User: The target is a putative zinc-binding protein from Colwelliaceae, possibly a single domain of it, and the binder is a nanobody.

Target: MKNNKPLVFSCSGCSHLATMANDIALTLDSDGIAEMSCISWLMAASDEKIKAKCLGRKVILIEGCGDSCSQDCLIKAGVNIDAHFNISDLGFIARSASDGSLQENSIAMAHVYAELSRLGLSTT

Starting nanobody: QVQLQESGGGLVQAGGSLRLSCAASGSDSSVLINGWYRQAPGKQRELLASIRSDGSTNYADSVKDRFTISRDNAKNTVYLQINSLKPEDTAVYYCNSLRELSPYNYGLYWGQGTQVTVSS

The predicted pose of the binder on its target:
């Protein structure tokens, strides 16, 4: 069977924003809205495997750190990004992962879900 | 519907200063955070400064000594004072507003941007 679920990637940094991005991606997968995939797999896979996995699928990227290394990885792999979220757009300055906030996590989660619904990338 | 309008950009000589303004209209929803960002051509948009509803501020290390964010709640306006400008500060500057529209329902609103150009 053809899988039409979006793919979601998250950044793998060490800041609390990267942790939030990863948590959101995991939650999207758990809720059946998207299939989470790894940047490390993307960097190791052949072009043929990447094309097969992405064929006919929308791609979501959630970044939490201040640089764009995850976006660059997807671009170099020839993967088009259909929804791109940077958690810093919510006004949260990056801090260490131990400084995370439950309120910030809740706000970021609600924002991503609302935007995916608006874009037609969520079927909940 | 919240509308944000930036102003105060323009051409300035290196070493100069500008005060950017971000006026909000349209809704009286609760503001959680206001942010100032910039984006140079071909570069990722970067967060420069933010101010929370309680008045606390945060700054990116790159601008910490030169930029100051403030807010006038009576005017629904957020400011960014940008001092000691350098050519590398040339960018479009954007403000945004994160708001609580109702319990657990948040909205993120962006202005259209204002150009800042710093000549050598």
């Amino acid at each position: 069977m053809k899988n039409n679920k979006p793919l979601v990637f998250s950044c793998s940094g060490c800041s609390h924003l990267a942790t939030m991005a990863n948590d959101i991606a995991l939650t999207l997968d758990s809720d059946g809205i998207a299939e989470m995939s790894c940047i490390s797999w993307l960097m190791a896979a052949s072009d043929e495997k990447i094309k097969a996995k992405c064929l006919g699928r929308k791609v979501i990227l959630i970044e939490g750190c201040g640089d764009s290394c995850s976006q660059d990885c997807l671009i170099k792999a020839g993967v088009n990004i259909d929804a791109h979220f940077n958690i810093s757009d919510l006004g949260f300055i990056a801090r260490s992962a131990s400084d995370g906030s439950l309120q910030e996590n809740s706000i970021a989660m609600a924002h991503v879900y609302a935007e995916l619904s608006r874009l037609g990338l969520s079927t909940t | 519907q919240v509308q944000l309008q930036e102003s105060g950009g323009g051409l300035v000589q290196a070493g100069g200063s500008l005060r950017l303004s971000c006026a909000a209209s349209g809704s009286d929803s609760s503001v959680l955070i206001n942010g100032w960002y910039r984006q140079a051509p071909g570069k990722q948009r970067e967060l420069l400064a933010s101010i929370r509803s309680d008045g606390s501020t945060n700054y990116a290390d790159s601008v910490k000594d030169r930029f100051t964010i403030s807010r006038d709640n009576a005017k629904n306006t957020v400011y960014l004072q940008i001092n000691s400008l350098k050519p590398e500060d040339t960018a479009v500057y954007y403000c945004n507003s994160l708001r609580e529209l109702s319990p657990y329902n948040y909205g993120l609103y962006w202005g259209q941007g204002t150009q800042v150009t710093v000549s050598s």

How does the starting design sit?

Advisor: All structures and binding effects here are computed, with no experiment behind them. Numbering runs sequentially along each chain, not by an antibody scheme.

The nanobody grips the target's Ser88–Ile93 stretch. Its framework Tyr37, CDR2 Ser50 and CDR3 Asn96 hydrogen-bond to the backbone there, while Ile33 and Leu47 add nonpolar contact. Binder Arg45 and Arg52 form salt bridges with target Asp89 and Glu104, respectively, and CDR3 lies against the helix bearing target Ile107, Ala110 and His111.

User: What does Ser56→Thr/Tyr106→Pro do?

Advisor: Ser56, in CDR2, makes no lasting contact, while Tyr106, in CDR3, rests on target Ile107 and Ala110. Predicted affinity is higher, and this becomes the parent sequence. Pro106 sits against target Ala110 and His111, and its backbone and binder Asn105 hydrogen-bond to target Arg118. Thr56 stays clear, so proline, perhaps by stiffening the loop, is the likelier cause, though it is not isolated.

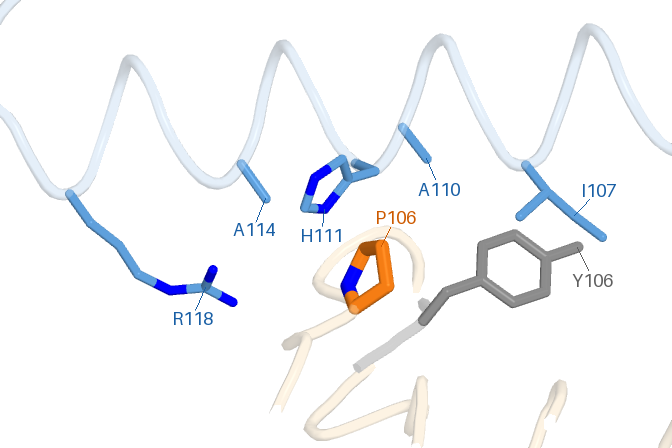
Tyr106→Pro near target Ala110, His111 and Arg118, with the old side chain gray, the new one orange and target residues blue. Each close-up shows one of several predicted models, with close polar atoms joined by dashes; the text counts only contacts that most of the models share.

User: And Leu98→Tyr/Leu108→Pro, both in CDR3?

Advisor: These leucines touch target Leu90 and His111, respectively. The variant is expected to be a far weaker binder, with no reliable placement on the target. Tyrosine may crowd the site, or proline may distort the loop's base.

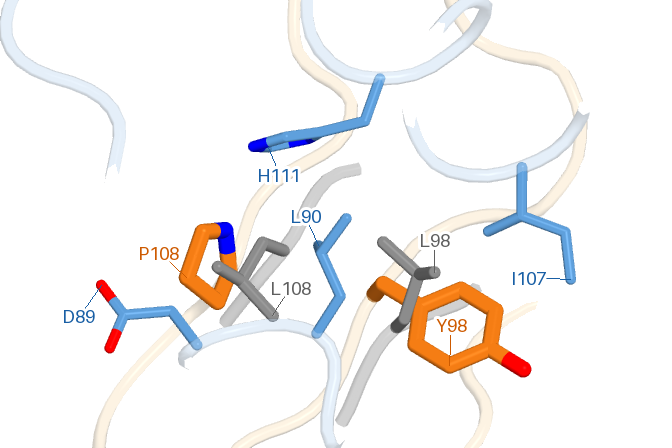
Leu98→Tyr/Leu108→Pro overlaid on the parent's pose, near target Leu90 and His111.

User: How about Tyr59→Phe/Leu108→Arg?

Advisor: Tyr59, in CDR2, only grazes target Ile93, and Leu108 leans on target His111. Predicted affinity is much lower, and the complex is too uncertain to read contacts from. I suspect the long, charged arginine fits the leucine's space poorly.

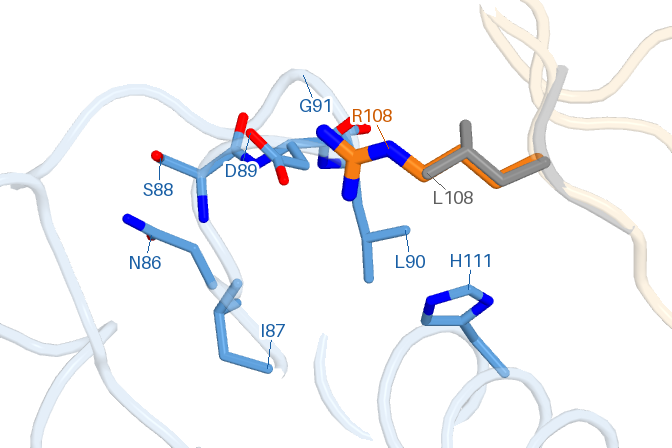
Leu108→Arg overlaid on the parent's pose, near target Asp89 and His111.

User: What happens with Ser50→His/Leu101→Asp?

Advisor: Ser50 hydrogen-bonds to the backbone of target Gly91, while Leu101, in CDR3, brushes target Arg118. A far weaker binder is expected, without a dependable pose. Serine's close approach to the backbone probably leaves no room for a ring.

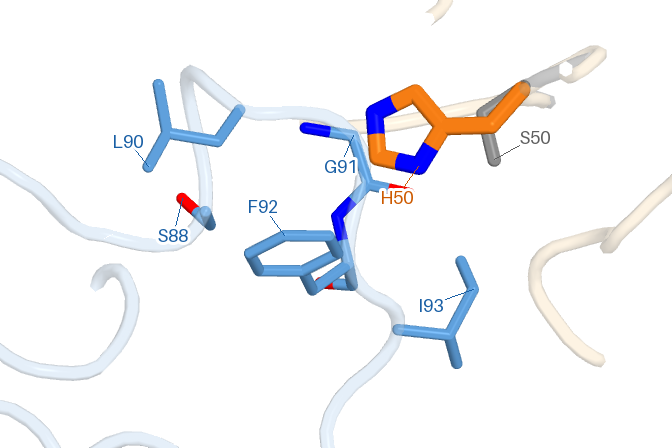
Ser50→His overlaid on the parent's pose, near target Gly91 and Phe92.

User: And Ile33→Phe/Ser50→Leu?

Advisor: Ile33, in CDR1, contacts target Leu90 and Phe92, beside Ser50's bond to Gly91. Predicted affinity is far lower, and the binding mode is unresolved. Leucine cannot make serine's hydrogen bond, and both substitutions add bulk against the same short stretch.

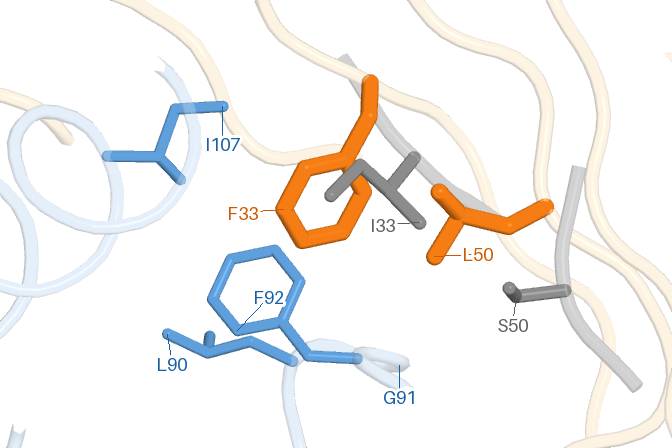
Ile33→Phe/Ser50→Leu near target Leu90, Gly91 and Phe92.

User: What about Ser50→Thr/Leu108→Phe?

Advisor: The old residues meet target Gly91 and His111, respectively. This is expected to be a much weaker binder, with no trustworthy arrangement. Threonine keeps the hydroxyl, so its extra methyl, the phenylalanine ring or both may fit badly.

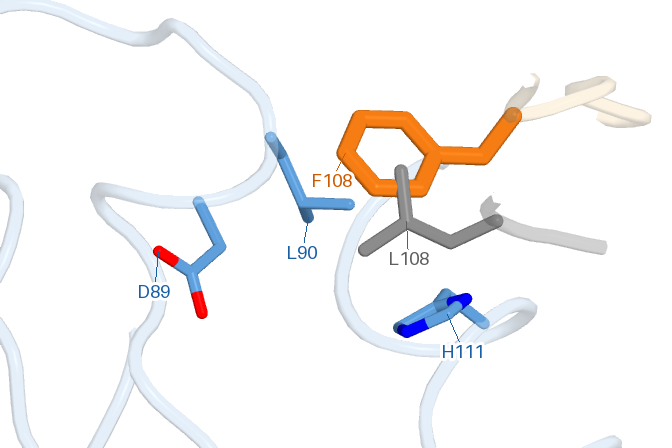
Leu108→Phe near target Asp89, Leu90 and His111.

User: How does Ile33→Met/Asn96→Val fare?

Advisor: Ile33 lies against target Leu90 and Phe92, and Asn96 hydrogen-bonds to the backbone of target Asp89. Predicted affinity is much lower, and no clear pose emerges. Valine's side chain cannot make that bond, which may explain it, though methionine could contribute.

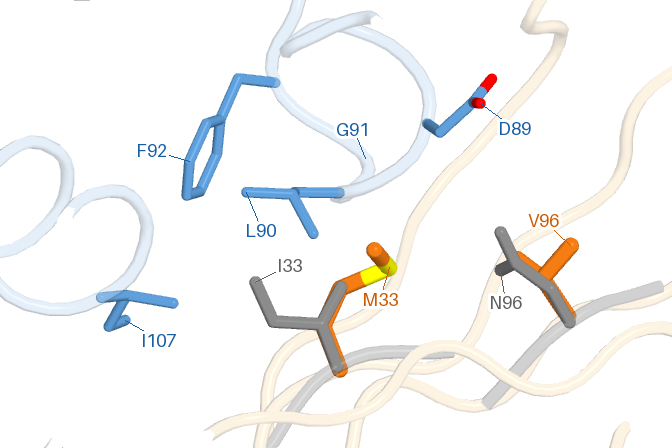
Ile33→Met/Asn96→Val overlaid on the parent's pose, near target Asp89, Leu90 and Phe92.

User: And Asn96→Phe/Leu108→Arg?

Advisor: These replace the partners of target Asp89's backbone and His111. The expected result is a far weaker binder whose position is uncertain. Phenylalanine removes a polar anchor, but Arg108 was also in an earlier losing variant, so either could be responsible.

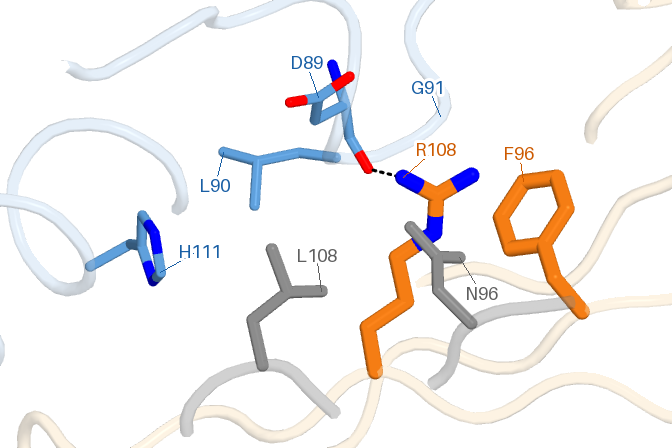
Asn96→Phe/Leu108→Arg near target Asp89 and His111.

User: What does Ser50→Arg/Leu101→Gly give?

Advisor: Ser50 nestles against target Gly91, and Leu101 just reaches target Arg118. Predicted affinity is far lower, with no settled complex. Arginine can donate hydrogen bonds but is probably too long here, and glycine may loosen CDR3.

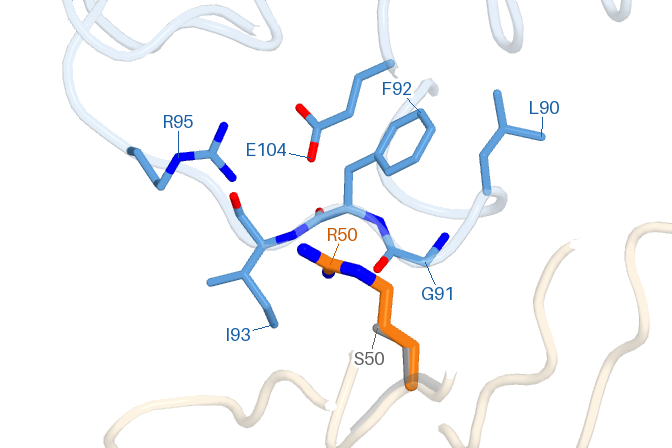
Ser50→Arg overlaid on the parent's pose, near target Gly91, Ile93 and Arg95.

User: And Tyr59→Arg/Leu108→Phe?

Advisor: Tyr59 skims target Ile93, while Leu108 contacts target His111. The variant is expected to be a much weaker binder and cannot be placed reliably. Phe108 has now lost with different partners, suggesting that a ring suits this spot poorly.

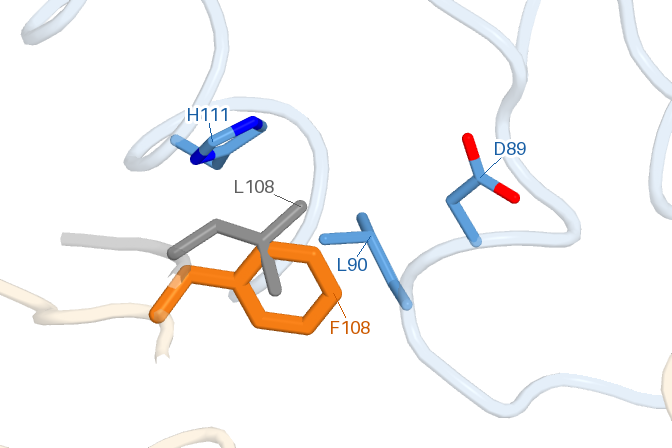
Leu108→Phe beside target Asp89 and His111.

User: What about Ser50→Pro/Leu101→Tyr?

Advisor: Ser50 bonds to target Gly91, and Leu101 lies at the fringe by target Arg118. Predicted affinity is much lower, leaving no credible pose. Proline lacks the hydroxyl and could disrupt the binder's strand, making it the likelier culprit.

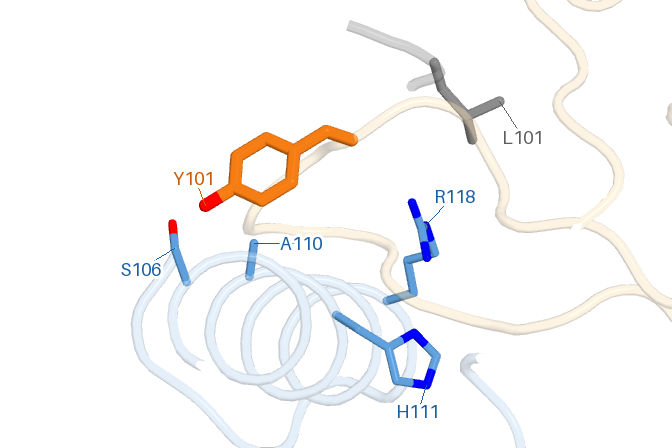
Leu101→Tyr overlaid on the parent's pose, near target Ala110 and Arg118.

User: How about Tyr59→Pro/Leu101→Met?

Advisor: Both old residues make only glancing contact, with target Ile93 and Arg118, respectively. Predicted affinity is essentially unchanged, so the parent sequence stays. Pro59 still grazes Ile93, and Met101 has no lasting contact. Binder Pro106's backbone bond moves to target His111, while the Arg118 bonds and Leu108's contact with His111 disappear. Positions 59 and 101 seem peripheral, which points toward their partner substitutions in the earlier losses.

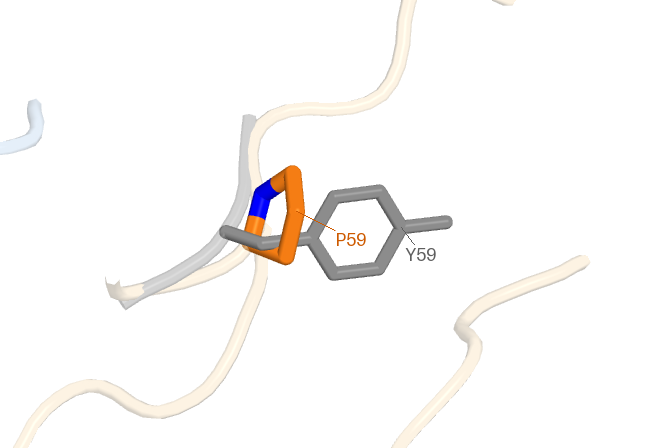
Tyr59→Pro, with no target residue close enough to be drawn.

User: And Ser50→Tyr/Pro106→Gln?

Advisor: Ser50 holds target Gly91, and Pro106 contacts target Ala110 and His111, with a backbone bond to Arg118. A far weaker binder is expected, its pose undetermined. Tyrosine probably overfills serine's space, and glutamine gives up proline's rigidity.

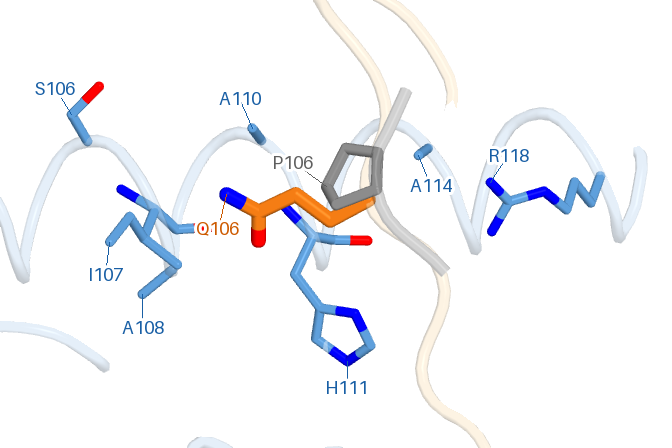
Pro106→Gln overlaid on the parent's pose, near target Ala110, His111 and Arg118.

User: What does Asn58→Glu/Gly107→Glu do?

Advisor: Asn58, in CDR2, lightly touches target Ile93, and Gly107, in CDR3, brushes target Arg118. Predicted affinity is higher, making this the new parent sequence. Glu58 lies against Ile93 and forms a salt bridge with target Arg95, despite nearby like-charged target Glu104. Binder Glu107 only grazes target His111. Pro106's backbone bond shifts from Arg118 to His111, and Asn105 and Leu108 lose their respective contacts with those residues. The salt bridge plausibly drives the gain, although neither substitution appears alone.

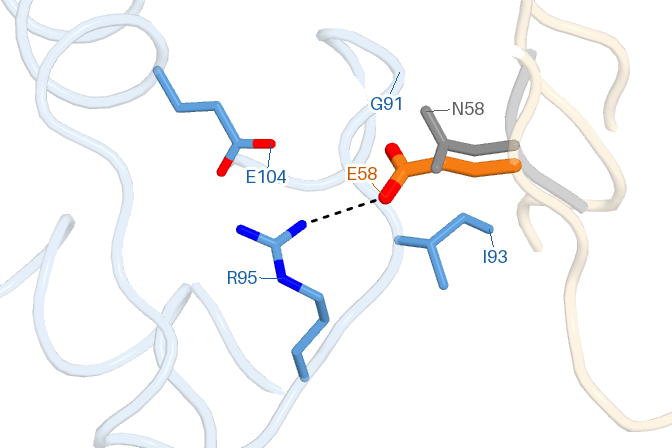
Asn58→Glu near target Ile93, Arg95 and Glu104.

User: How does Ile33→Met/Leu108→Tyr compare?

Advisor: Ile33 contacts target Leu90 and Phe92, and Leu108 now rests on target Asp89. Predicted affinity is far lower, with no dependable binding mode. Another ring at 108 may fit poorly, but Met33 has also been in a losing pair.

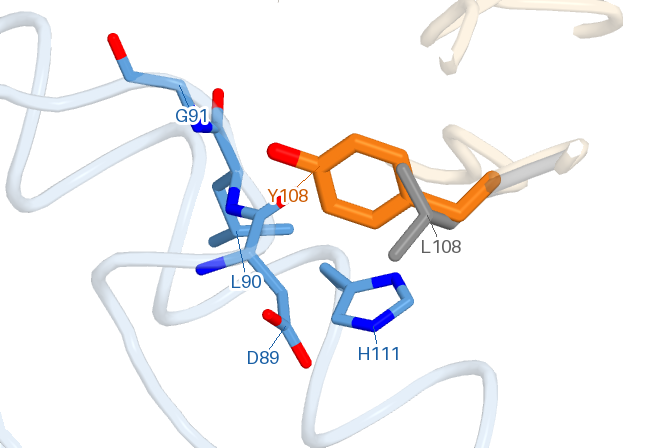
Leu108→Tyr overlaid on the parent's pose, near target Asp89 and His111.

User: And Ile33→Leu/Leu98→Tyr?

Advisor: Both old residues touch target Leu90, and Ile33 also meets Phe92. The variant is expected to be a weaker binder. Leu33 keeps only Phe92, while Tyr98 reaches target Leu90, Ile107 and His111. Binder Pro106 loses its Ala110 contact and His111 bond, though bonds to target Arg118 and Gln103 appear. The tyrosine may nudge CDR3 off the helix. Since it can be accommodated here, Pro108 looks more suspect in their earlier pairing.

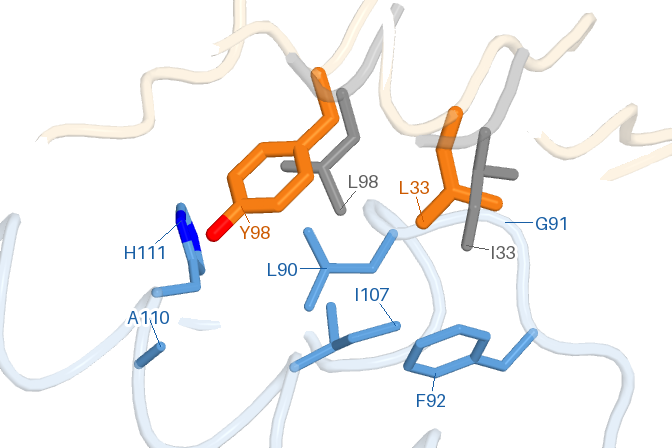
Ile33→Leu/Leu98→Tyr near target Leu90, Phe92, Ile107 and His111.

User: What about Tyr59→Asp/Pro106→Tyr?

Advisor: Tyr59 grazes target Ile93, and Pro106 contacts target Ala110 and His111, bonding to the latter through its backbone. Predicted affinity is lower. Asp59 remains marginal, and Tyr106 returns to target Ile107 and Ala110 without the His111 bond. Binder Arg52 also loses close contact with target Phe92 and Glu104. This fits a preference for proline at 106, though aspartate may contribute.

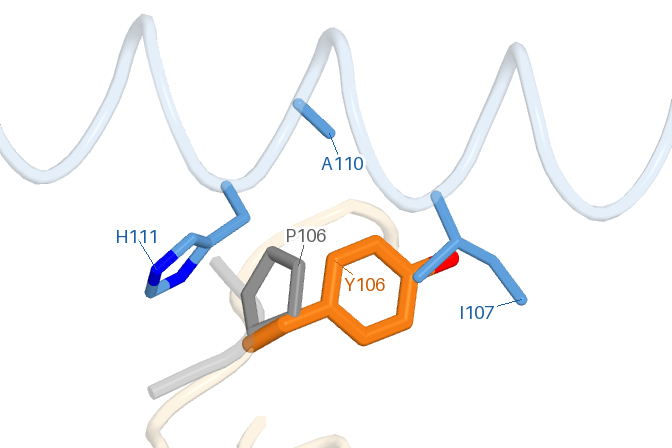
Pro106→Tyr near target Ile107, Ala110 and His111.

User: Which design is best overall, and what does this target want?

Advisor: The best carries Ser56→Thr/Asn58→Glu/Tyr106→Pro/Gly107→Glu. Its predicted affinity is much higher than the starting design's, and its interface is modelled with confidence.

Final nanobody: QVQLQESGGGLVQAGGSLRLSCAASGSDSSVLINGWYRQAPGKQRELLASIRSDGTTEYADSVKDRFTISRDNAKNTVYLQINSLKPEDTAVYYCNSLRELSPYNPELYWGQGTQVTVSS

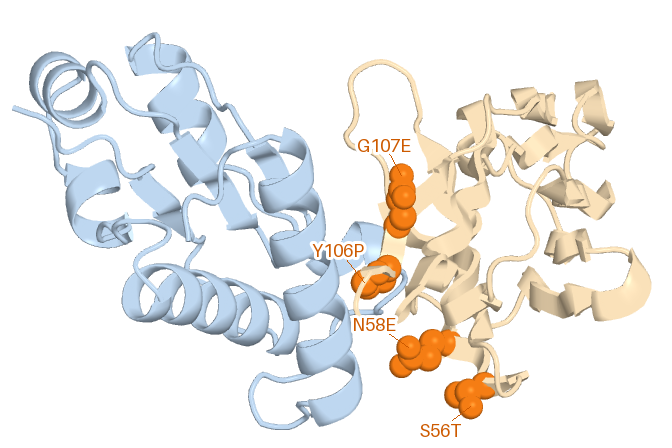
The final complex, with the target pale blue, the binder pale orange and side chains that differ from the start as orange spheres.

The predictions favor keeping the hydrogen bonds from binder Tyr37, Ser50 and Asn96 to the target's Ser88–Gly91 backbone. Around them, they favor aliphatic Ile33, Leu47 and Leu98 against target Leu90–Ile93, with Leu108 and Trp110 beside target Asp89. Charges pair up: binder Arg45 with target Asp89, Arg52 with Glu104, and Glu58 with Arg95. A compact, rigid proline at binder position 106 suits the helix at Ala110 and His111, while 59 and 101 appear more forgiving.

They argue against replacing small, polar Ser50, making position 96 nonpolar, or putting an aromatic residue, arginine or proline at 108. Changes at 33 and 98 also fare poorly. Because every substitution came in a pair, these preferences are inferences, best supported at 50 and 108.